# Fitting a nanobody to photoactive yellow protein

A valine on a strand of Pseudomonas photoactive yellow protein lies at the heart of this binding site, where the nanobody's loops CDR1, CDR2 and CDR3 converge. Around it, the target offers more hydrophobic surface, an acidic patch and a polar loop.

Target sequence: MNLTFEETSIQTLLAAPDQLDALDFGVIGFDEASEVVIYNTFEAKSAALRQARVLGKNLFLEIAPCLNNALVAQRFENEPELDVIISYVLALRMRPIPVRLRLLKNTDNNTRFLLVEWA

Starting nanobody: QVQLVESGGGLVQAGGSLRLSCAASGRIFGILRMGWYRQAPGKQRELVAAIFANGITQYGDFVKGRFTISRGNAKNTVYLQMNSLSVEDTAVYYCAAYVLLSGPETGSVWGVSTYWGQGTQVTVSS

The predicted pose of the binder on its target:
């Protein structure tokens, strides 16, 4: 299976749940209600949030409200298919942190993904 | 498709215990989240407990350590141990699972959906 930031897919991520914690980029999987169902250890460490405090929470209202905008959250709501990498600046602990975000959504699956490449 | 079957509900005295079980069967590649919600008459359905694929658990605030969700030895089975029950715990308890569906080819994932059981009544008498 190909599990690189640029080349992975929704299908590959869903088929390899045991491998996600070994990745060197963040993996956030969430359902159609934006509830987090996948949050790998790389993202937990990078964002300084324990998995136990993130799983089951609303991604855009409770975990990452800085992404609740037209650049990220609205695209997941309005576009039936997404596979795009965008440059973004996260506001983490009052510090701007440049990242790349990969937005993944398709019509074949109810689970959506936000991949985070930290600098 | 996927079917969730709950068992273990019934009538119990306040202060007593019950153990609920739920087994998922069907074309299941894996389960990302499985657990229980409850709904009392005239109230909104609320989370009781959930267990995620990596074993992390989540509980509703009202549980206050009285309930424990666990995985069983049987495939795709979870248990809810409910201790120190009070009248306010009276409700229909629904099993729910966020399920990765098996595709037609071996090792393939077709999609993901939420499935619900029919519910089991828990009644706590004073």
């Amino acid at each position: 299976m190909n599990l690189t930031f640029e080349e992975t897919s929704i299908q590959t991520l869903l088929a390899a749940p045991d491998q996600l914690d070994a990745l060197d980029f963040g993996v956030i999987g969430f359902d159609e209600a934006s509830e987090v169902v996948i949050y790998n250890t790389f993202e937990a460490k990078s964002a300084a949030l324990r998995q136990a405090r993130v799983l089951g929470k609303n991604l855009f209202l409770e975990i990452a409200p800085c992404l609740n905008n037209a650049l990220v959250a609205q695209r997941f709501e309005n576009e039936p298919e997404l596979d795009v990498i965008i440059s973004y600046v996260l506001a983490l602990r009052m510090r701007p942190i440049p990242v790349r975000l990969r937005l993944l959504k398709n019509t074949d699956n109810n689970t959506r993904f936000l991949l985070v490449e930290w600098a | 498709q996927v079917q969730l079957v709950e068992s273990g509900g019934g009538l119990v005295q306040a202060g007593g215990s019950l153990r609920l079980s739920c087994a998922a069967s069907g074309r299941i590649f894996g389960i990302l989240r499985m657990g229980w919600y409850r709904q009392a008459p005239g109230k909104q359905r609320e989370l009781v407990a959930a267990i995620f694929a990596n074993g992390i658990t989540q509980y509703g605030d009202f549980v206050k350590g009285r309930f424990t969700i666990s995985r069983g030895n049987a495939k795709n089975t979870v248990y809810l141990q409910m201790n120190s029950l009070s009248v306010e715990d009276t409700a229909v308890y629904y099993c729910a699972a966020y399920v990765l569906l098996s595709g037609p080819e071996t090792g393939s994932v077709w999609g993901v959906s939420t499935y619900w059981g029919q519910g089991t009544q828990v009644t706590v008498s004073s």

All structures here are computed rather than measured, and each gain or loss reflects how a structure prediction model rates that mutant's interface. Residues are numbered sequentially along each chain, not by an antibody scheme. Every change is made in the nanobody, on the best design so far, called the current lead.

## 1. Mutant p.Leu32Val

Problem: What happens when p.Leu32Val shortens a hydrophobic side chain in CDR1?

Solution: The predicted loss is large. Leucine rests against target Val37 and Ile38, whereas the mutant cannot be placed reliably. Valine may be too short to reach them.

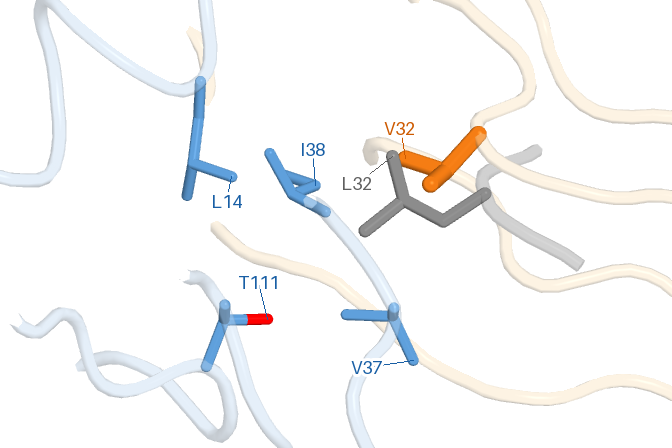
The p.Leu32Val change, with the old side chain gray, the new one orange, and target Leu14, Val37, Ile38 and Thr111 blue. Throughout, dashed lines are the polar contacts of just the one model drawn; the text follows the consensus of the predictions, so the two can differ.

## 2. Mutant p.Leu32Ile

Problem: How does p.Leu32Ile, which keeps the size but moves the branch, compare?

Solution: It is predicted to bind worse, and its binding geometry is uncertain. Isoleucine is as hydrophobic as leucine, so the fit against target Val37 and Ile38 probably depends on shape too.

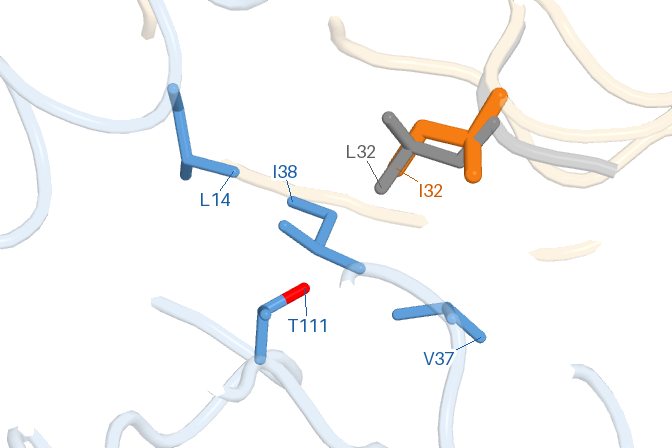
The p.Leu32Ile change beside target Leu14, Val37, Ile38 and Thr111.

## 3. Mutant p.Phe52Ser

Problem: In CDR2, what comes of trading a ring for a hydroxyl with p.Phe52Ser?

Solution: Predicted affinity is much lower. Phenylalanine covers target Val37, Leu55 and Gly56, a surface that small, polar serine would presumably leave bare. No dependable complex emerges to confirm this.

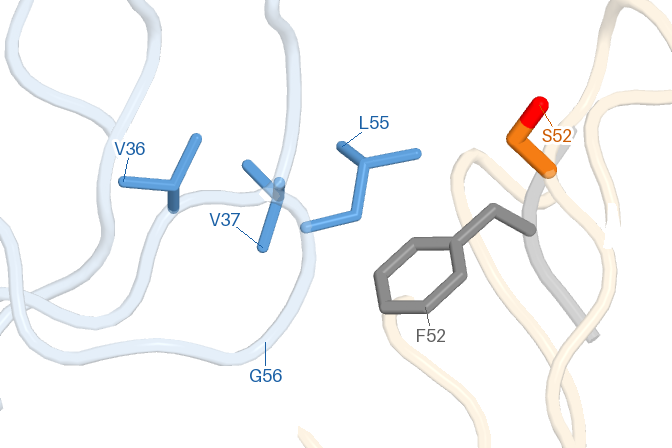
The p.Phe52Ser change with target Val36, Val37, Leu55 and Gly56.

## 4. Mutant p.Leu32His

Problem: Does the polar ring of p.Leu32His suit CDR1?

Solution: The calculation strongly disfavors it and settles on no clear arrangement. Histidine's nitrogens need hydrogen-bond partners, which the target's Val37 and Ile38 side chains cannot supply, so burying it in leucine's place is likely costly.

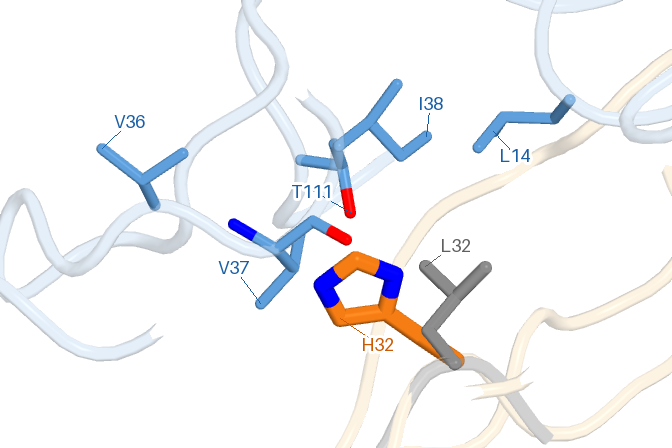
The p.Leu32His mutant overlaid on the earlier pose, near target Leu14, Val37 and Ile38.

## 5. Mutant p.Ile56Arg

Problem: What does p.Ile56Arg do by bringing length and positive charge to CDR2?

Solution: The modelled interaction gets far weaker. Isoleucine nestles against target Gln51, Ala52 and Leu55, none of which can neutralize arginine. That mismatch is a plausible cause, though the mutant's placement is unresolved.

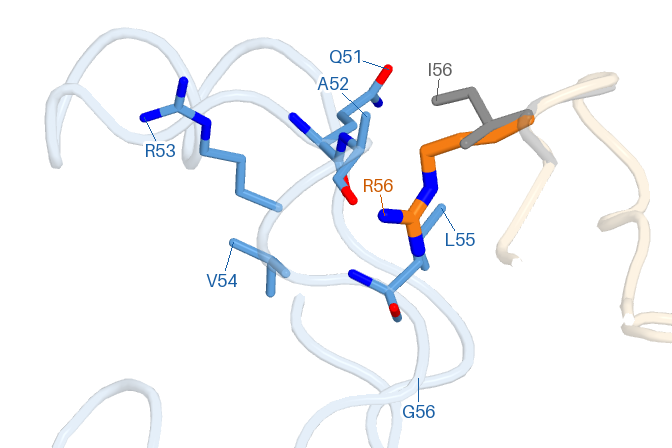
The p.Ile56Arg mutant overlaid on the earlier pose, near target Gln51, Ala52, Arg53 and Leu55.

## 6. Mutant p.Val109Gln

Problem: How does CDR3 respond to the longer, polar side chain of p.Val109Gln?

Solution: There is a predicted loss. Valine touches target Leu14 and Ala15, a nonpolar helix surface that probably suits an amide less well. Where glutamine would sit remains unclear.

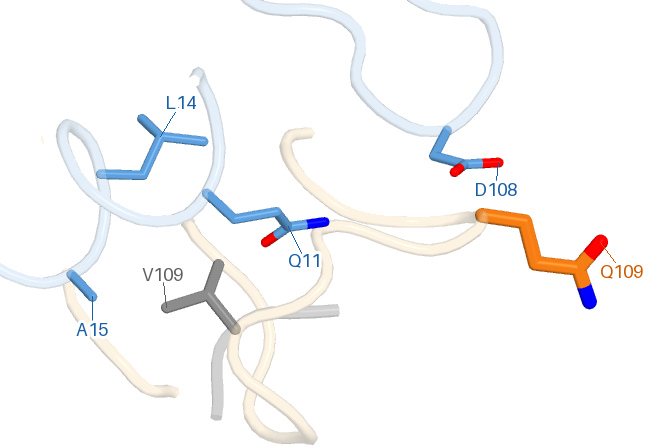
The p.Val109Gln mutant overlaid on the earlier pose, near target Gln11, Leu14, Ala15 and Asp108.

## 7. Mutant p.Arg33Trp

Problem: What follows when p.Arg33Trp exchanges charge for aromatic bulk in CDR1?

Solution: The mutant is predicted to bind far worse. Arginine forms salt bridges with target Asp31 and Glu35, which neutral tryptophan cannot do. Their loss is the likely reason, although there is no trustworthy structure to inspect.

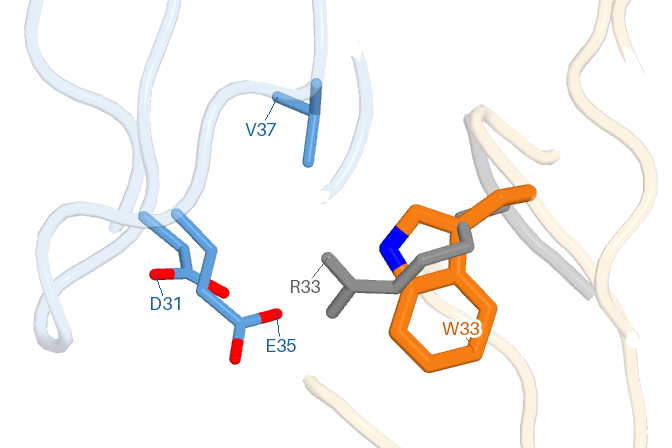
The p.Arg33Trp mutant overlaid on the earlier pose, near target Asp31, Glu35 and Val37.

## 8. Mutant p.Val112Tyr

Problem: What is the effect of enlarging a CDR3 side chain through p.Val112Tyr?

Solution: Predicted affinity is far lower. Valine lies against target Asn110 and Thr111, its backbone hydrogen-bonded to Asn110. Tyrosine may crowd this close approach, but the mutant has no well-defined fit.

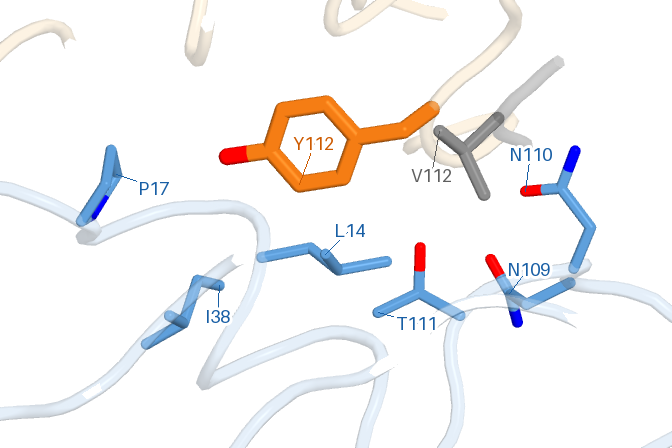
The p.Val112Tyr change with target Leu14, Pro17, Ile38 and the Asn109 to Thr111 loop.

## 9. Mutant p.Ala53Phe

Problem: What is the effect of enlarging a CDR2 side chain through p.Ala53Phe?

Solution: A large predicted gain makes this the current lead. Alanine has no lasting contact, while phenylalanine reaches target Pro17 and Ile38, and binder Leu32 now meets Pro17 too. Extending the hydrophobic contact may help, although this does not show that a ring is required.

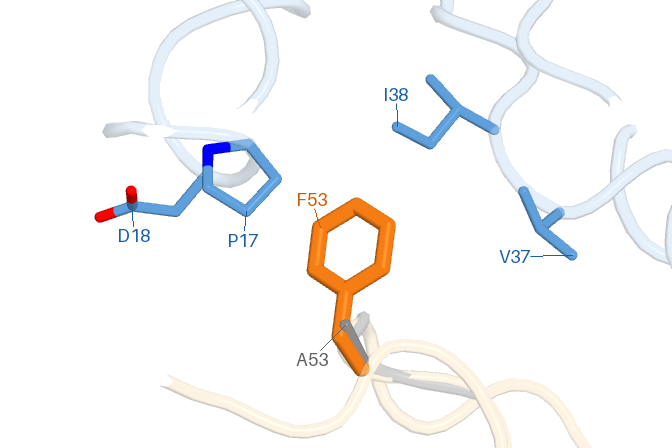
The p.Ala53Phe change beside target Pro17, Asp18, Val37 and Ile38.

## 10. Mutant p.Leu32Val

Problem: With Phe53 now in the binder, how does p.Leu32Val fare?

Solution: Again the calculation strongly disfavors it. Leucine here contacts target Pro17 and Ile38, and shortening it leaves the complex ill-defined. The added ring apparently cannot compensate.

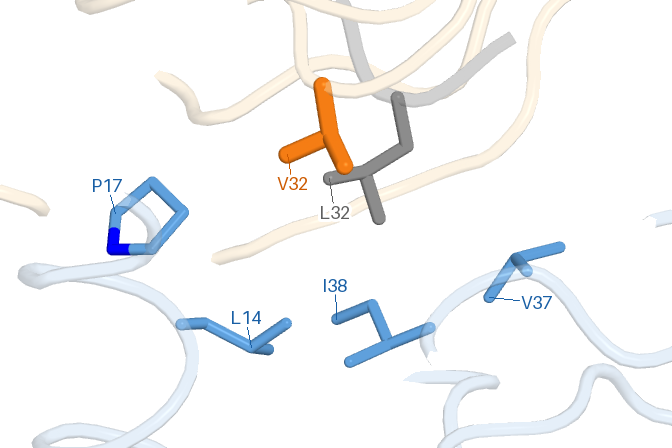
The p.Leu32Val change beside target Leu14, Pro17, Val37 and Ile38.

## 11. Mutant p.Leu32Trp

Problem: What if p.Leu32Trp makes the same side chain bigger?

Solution: The modelled interaction gets much weaker, with no reliable placement. Tryptophan probably overfills leucine's space beside target Pro17 and Ile38. Together, the mutants at this position suggest a closely fitted nonpolar site.

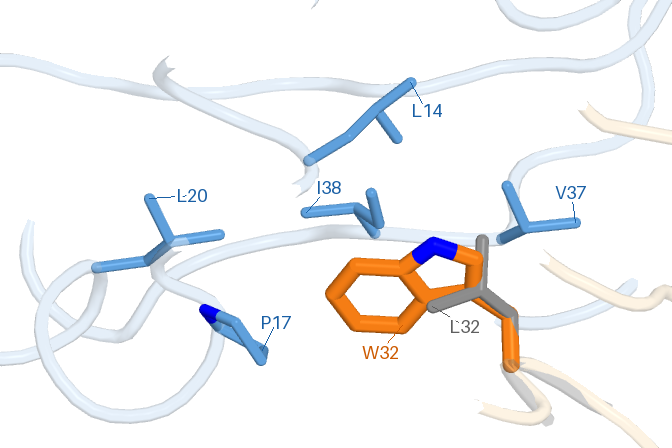
The p.Leu32Trp change among target Leu14, Pro17, Leu20, Val37 and Ile38.

## 12. Mutant p.Ile56Ser

Problem: How does the small, polar side chain of p.Ile56Ser perform in CDR2?

Solution: It brings a large predicted loss. Of isoleucine's target partners Gln51, Ala52 and Leu55, serine keeps only Ala52. New hydrogen bonds, from binder Asn54 to target Gln51 and binder Gln58 to the target's Gly56 backbone, seem unable to replace that packing.

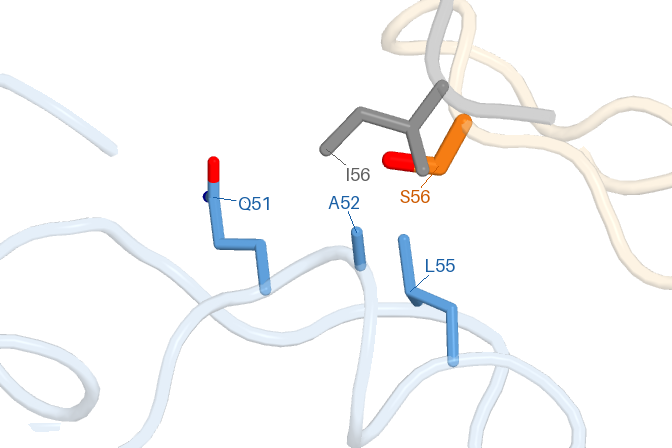
The p.Ile56Ser change with target Gln51, Ala52 and Leu55.

## 13. Mutant p.Gln58Lys

Problem: Further along CDR2, what does the positive charge of p.Gln58Lys bring?

Solution: The mutant is predicted to bind better and becomes the current lead. Glutamine leans on target Gly56, whereas lysine hydrogen-bonds to that residue's backbone. A flexible donor reaching an exposed carbonyl may explain the gain.

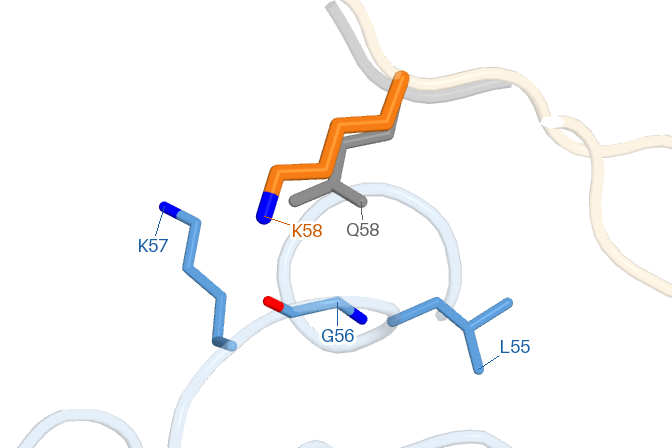
The p.Gln58Lys change beside target Leu55, Gly56 and Lys57.

## 14. Mutant p.Val112Ser

Problem: What happens when p.Val112Ser puts a small hydroxyl side chain in CDR3?

Solution: Predicted affinity is higher, and the change joins the current lead. Valine by now touches target Leu14 and Asn109. Serine keeps its backbone bond to target Asn110 and adds hydrogen bonds to Asn109, Thr111 and the backbones of Asn110 and Thr111. Meanwhile, binder Leu32 regains target Val37, and binder Val109 leaves target Ala15. Unlike tyrosine, serine seems compact enough to partner this polar loop.

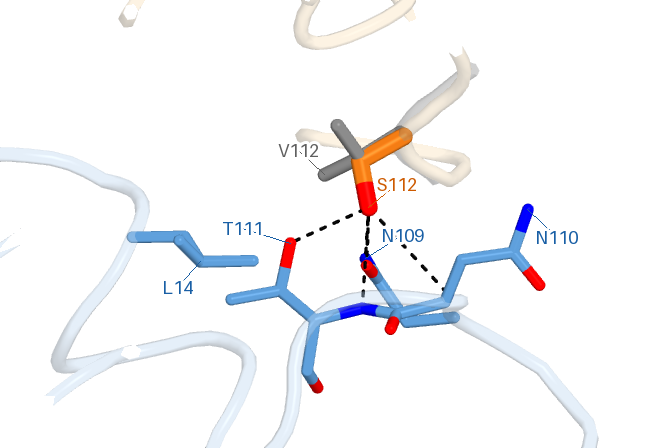
The p.Val112Ser change with target Leu14, Asn109, Asn110 and Thr111.

## 15. Mutant p.Tyr98Met

Problem: How does p.Tyr98Met, replacing a CDR3 ring with a flexible chain, compare?

Solution: The modelled interaction gets weaker. Methionine retains packing against target Asp31 and Val37 and touches Asn110 and Thr111, but lacks tyrosine's hydrogen bonds to Thr111. Among other shifts, binder Leu32 loses target Val37. These losses appear to outweigh the new contacts.

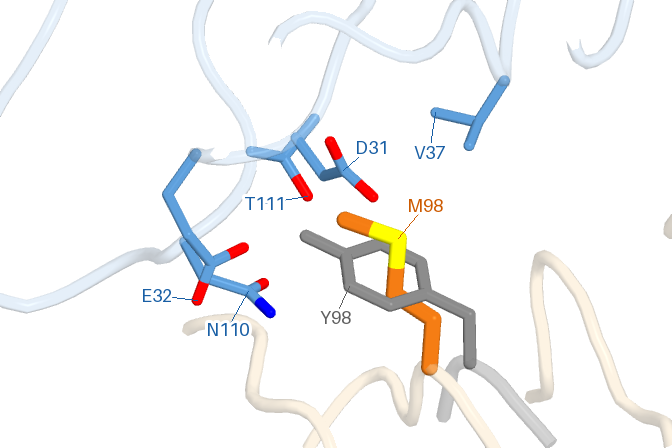
The p.Tyr98Met change among target Asp31, Glu32, Val37, Asn110 and Thr111.

## 16. Mutant p.Phe53Asp

Problem: What results when p.Phe53Asp swaps the added CDR2 ring for an acid?

Solution: Predicted affinity is about the same, and the current lead keeps phenylalanine. Aspartate gives up target Ile38 and only grazes Pro17, which binder Leu32 also loses, while binder Val109 recovers target Ala15. The contacts do not explain why this costs so little after the earlier gain.

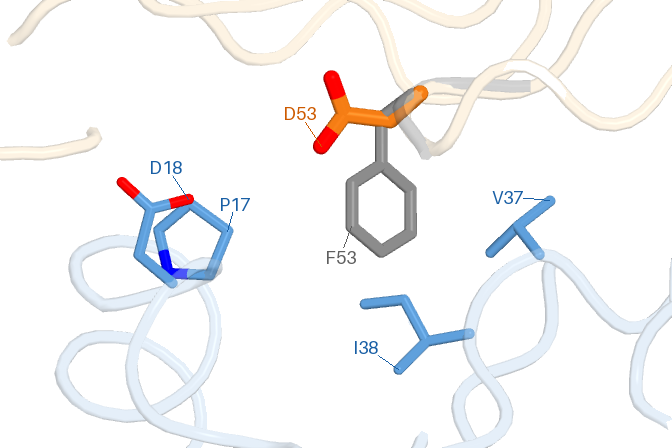
The p.Phe53Asp change beside target Pro17, Asp18, Val37 and Ile38.

## 17. Mutant p.Arg33Lys

Problem: Does it matter if p.Arg33Lys exchanges one positive CDR1 residue for another?

Solution: The calculation shows no real preference, so arginine stays. Lysine keeps the salt bridge to target Glu35 but not Asp31, and binder Phe52 loses target Gly56. Set beside the tryptophan mutant, this suggests that charge matters more than the group carrying it.

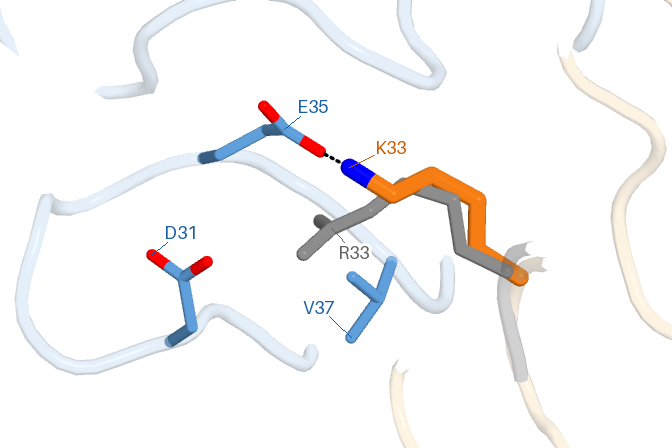
The p.Arg33Lys change with target Asp31, Glu35 and Val37.

## 18. Mutant p.Tyr98Lys

Problem: What does p.Tyr98Lys do by adding positive charge to CDR3?

Solution: It is predicted to bind far worse. Lysine forms a salt bridge with target Glu32 and a hydrogen bond to Asn110, but abandons tyrosine's contacts with Asp31, Val37 and Thr111. Methineel's smaller loss suggests that the packing matters as well as the hydroxyl.

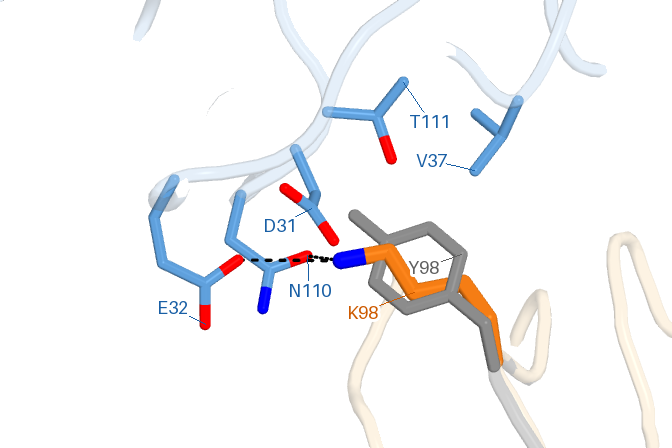
The p.Tyr98Lys change among target Asp31, Glu32, Val37, Asn110 and Thr111.

## What the target wants

The best design overall is p.Ala53Phe + p.Gln58Lys + p.Val112Ser. It has a confidently modelled interface and is predicted to bind far better than the start.

Final nanobody: QVQLVESGGGLVQAGGSLRLSCAASGRIFGILRMGWYRQAPGKQRELVAAIFFNGITKYGDFVKGRFTISRGNAKNTVYLQMNSLSVEDTAVYYCAAYVLLSGPETGSVWGSSTYWGQGTQVTVSS

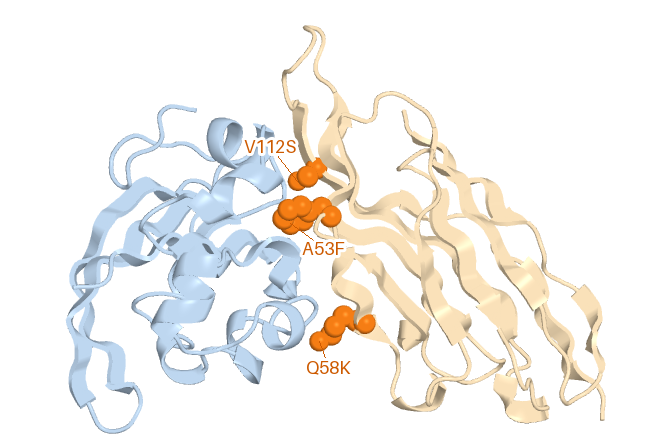
The final complex, with the target pale blue, the binder pale orange and the side chains that differ from the start as orange spheres.

The predictions favor a fitted hydrophobic core: binder Leu32 against target Pro17, Val37 and Ile38, with binder Phe52 and Ile56 around target Leu55. They also favor tyrosine at binder position 98, which combines packing with hydrogen bonds to target Thr111, and arginine or lysine at binder position 33, facing the acidic patch.

Around that core, the calculation prefers valine to glutamine at binder position 109, a small hydrogen-bonding serine at 112, and lysine at 58. In the final model this lysine bonds to the backbone of target Leu55, despite the like charge of target Lys57 nearby. Binder position 53 is less settled, since phenylalanine far outperforms alanine, yet aspartate does about as well in the later design.

The changes to avoid, according to the predictions, are those that reshape the binder's Leu32, put polar or charged residues at 52 or 56, replace Tyr98, or bring aromatic bulk to 33 or 112.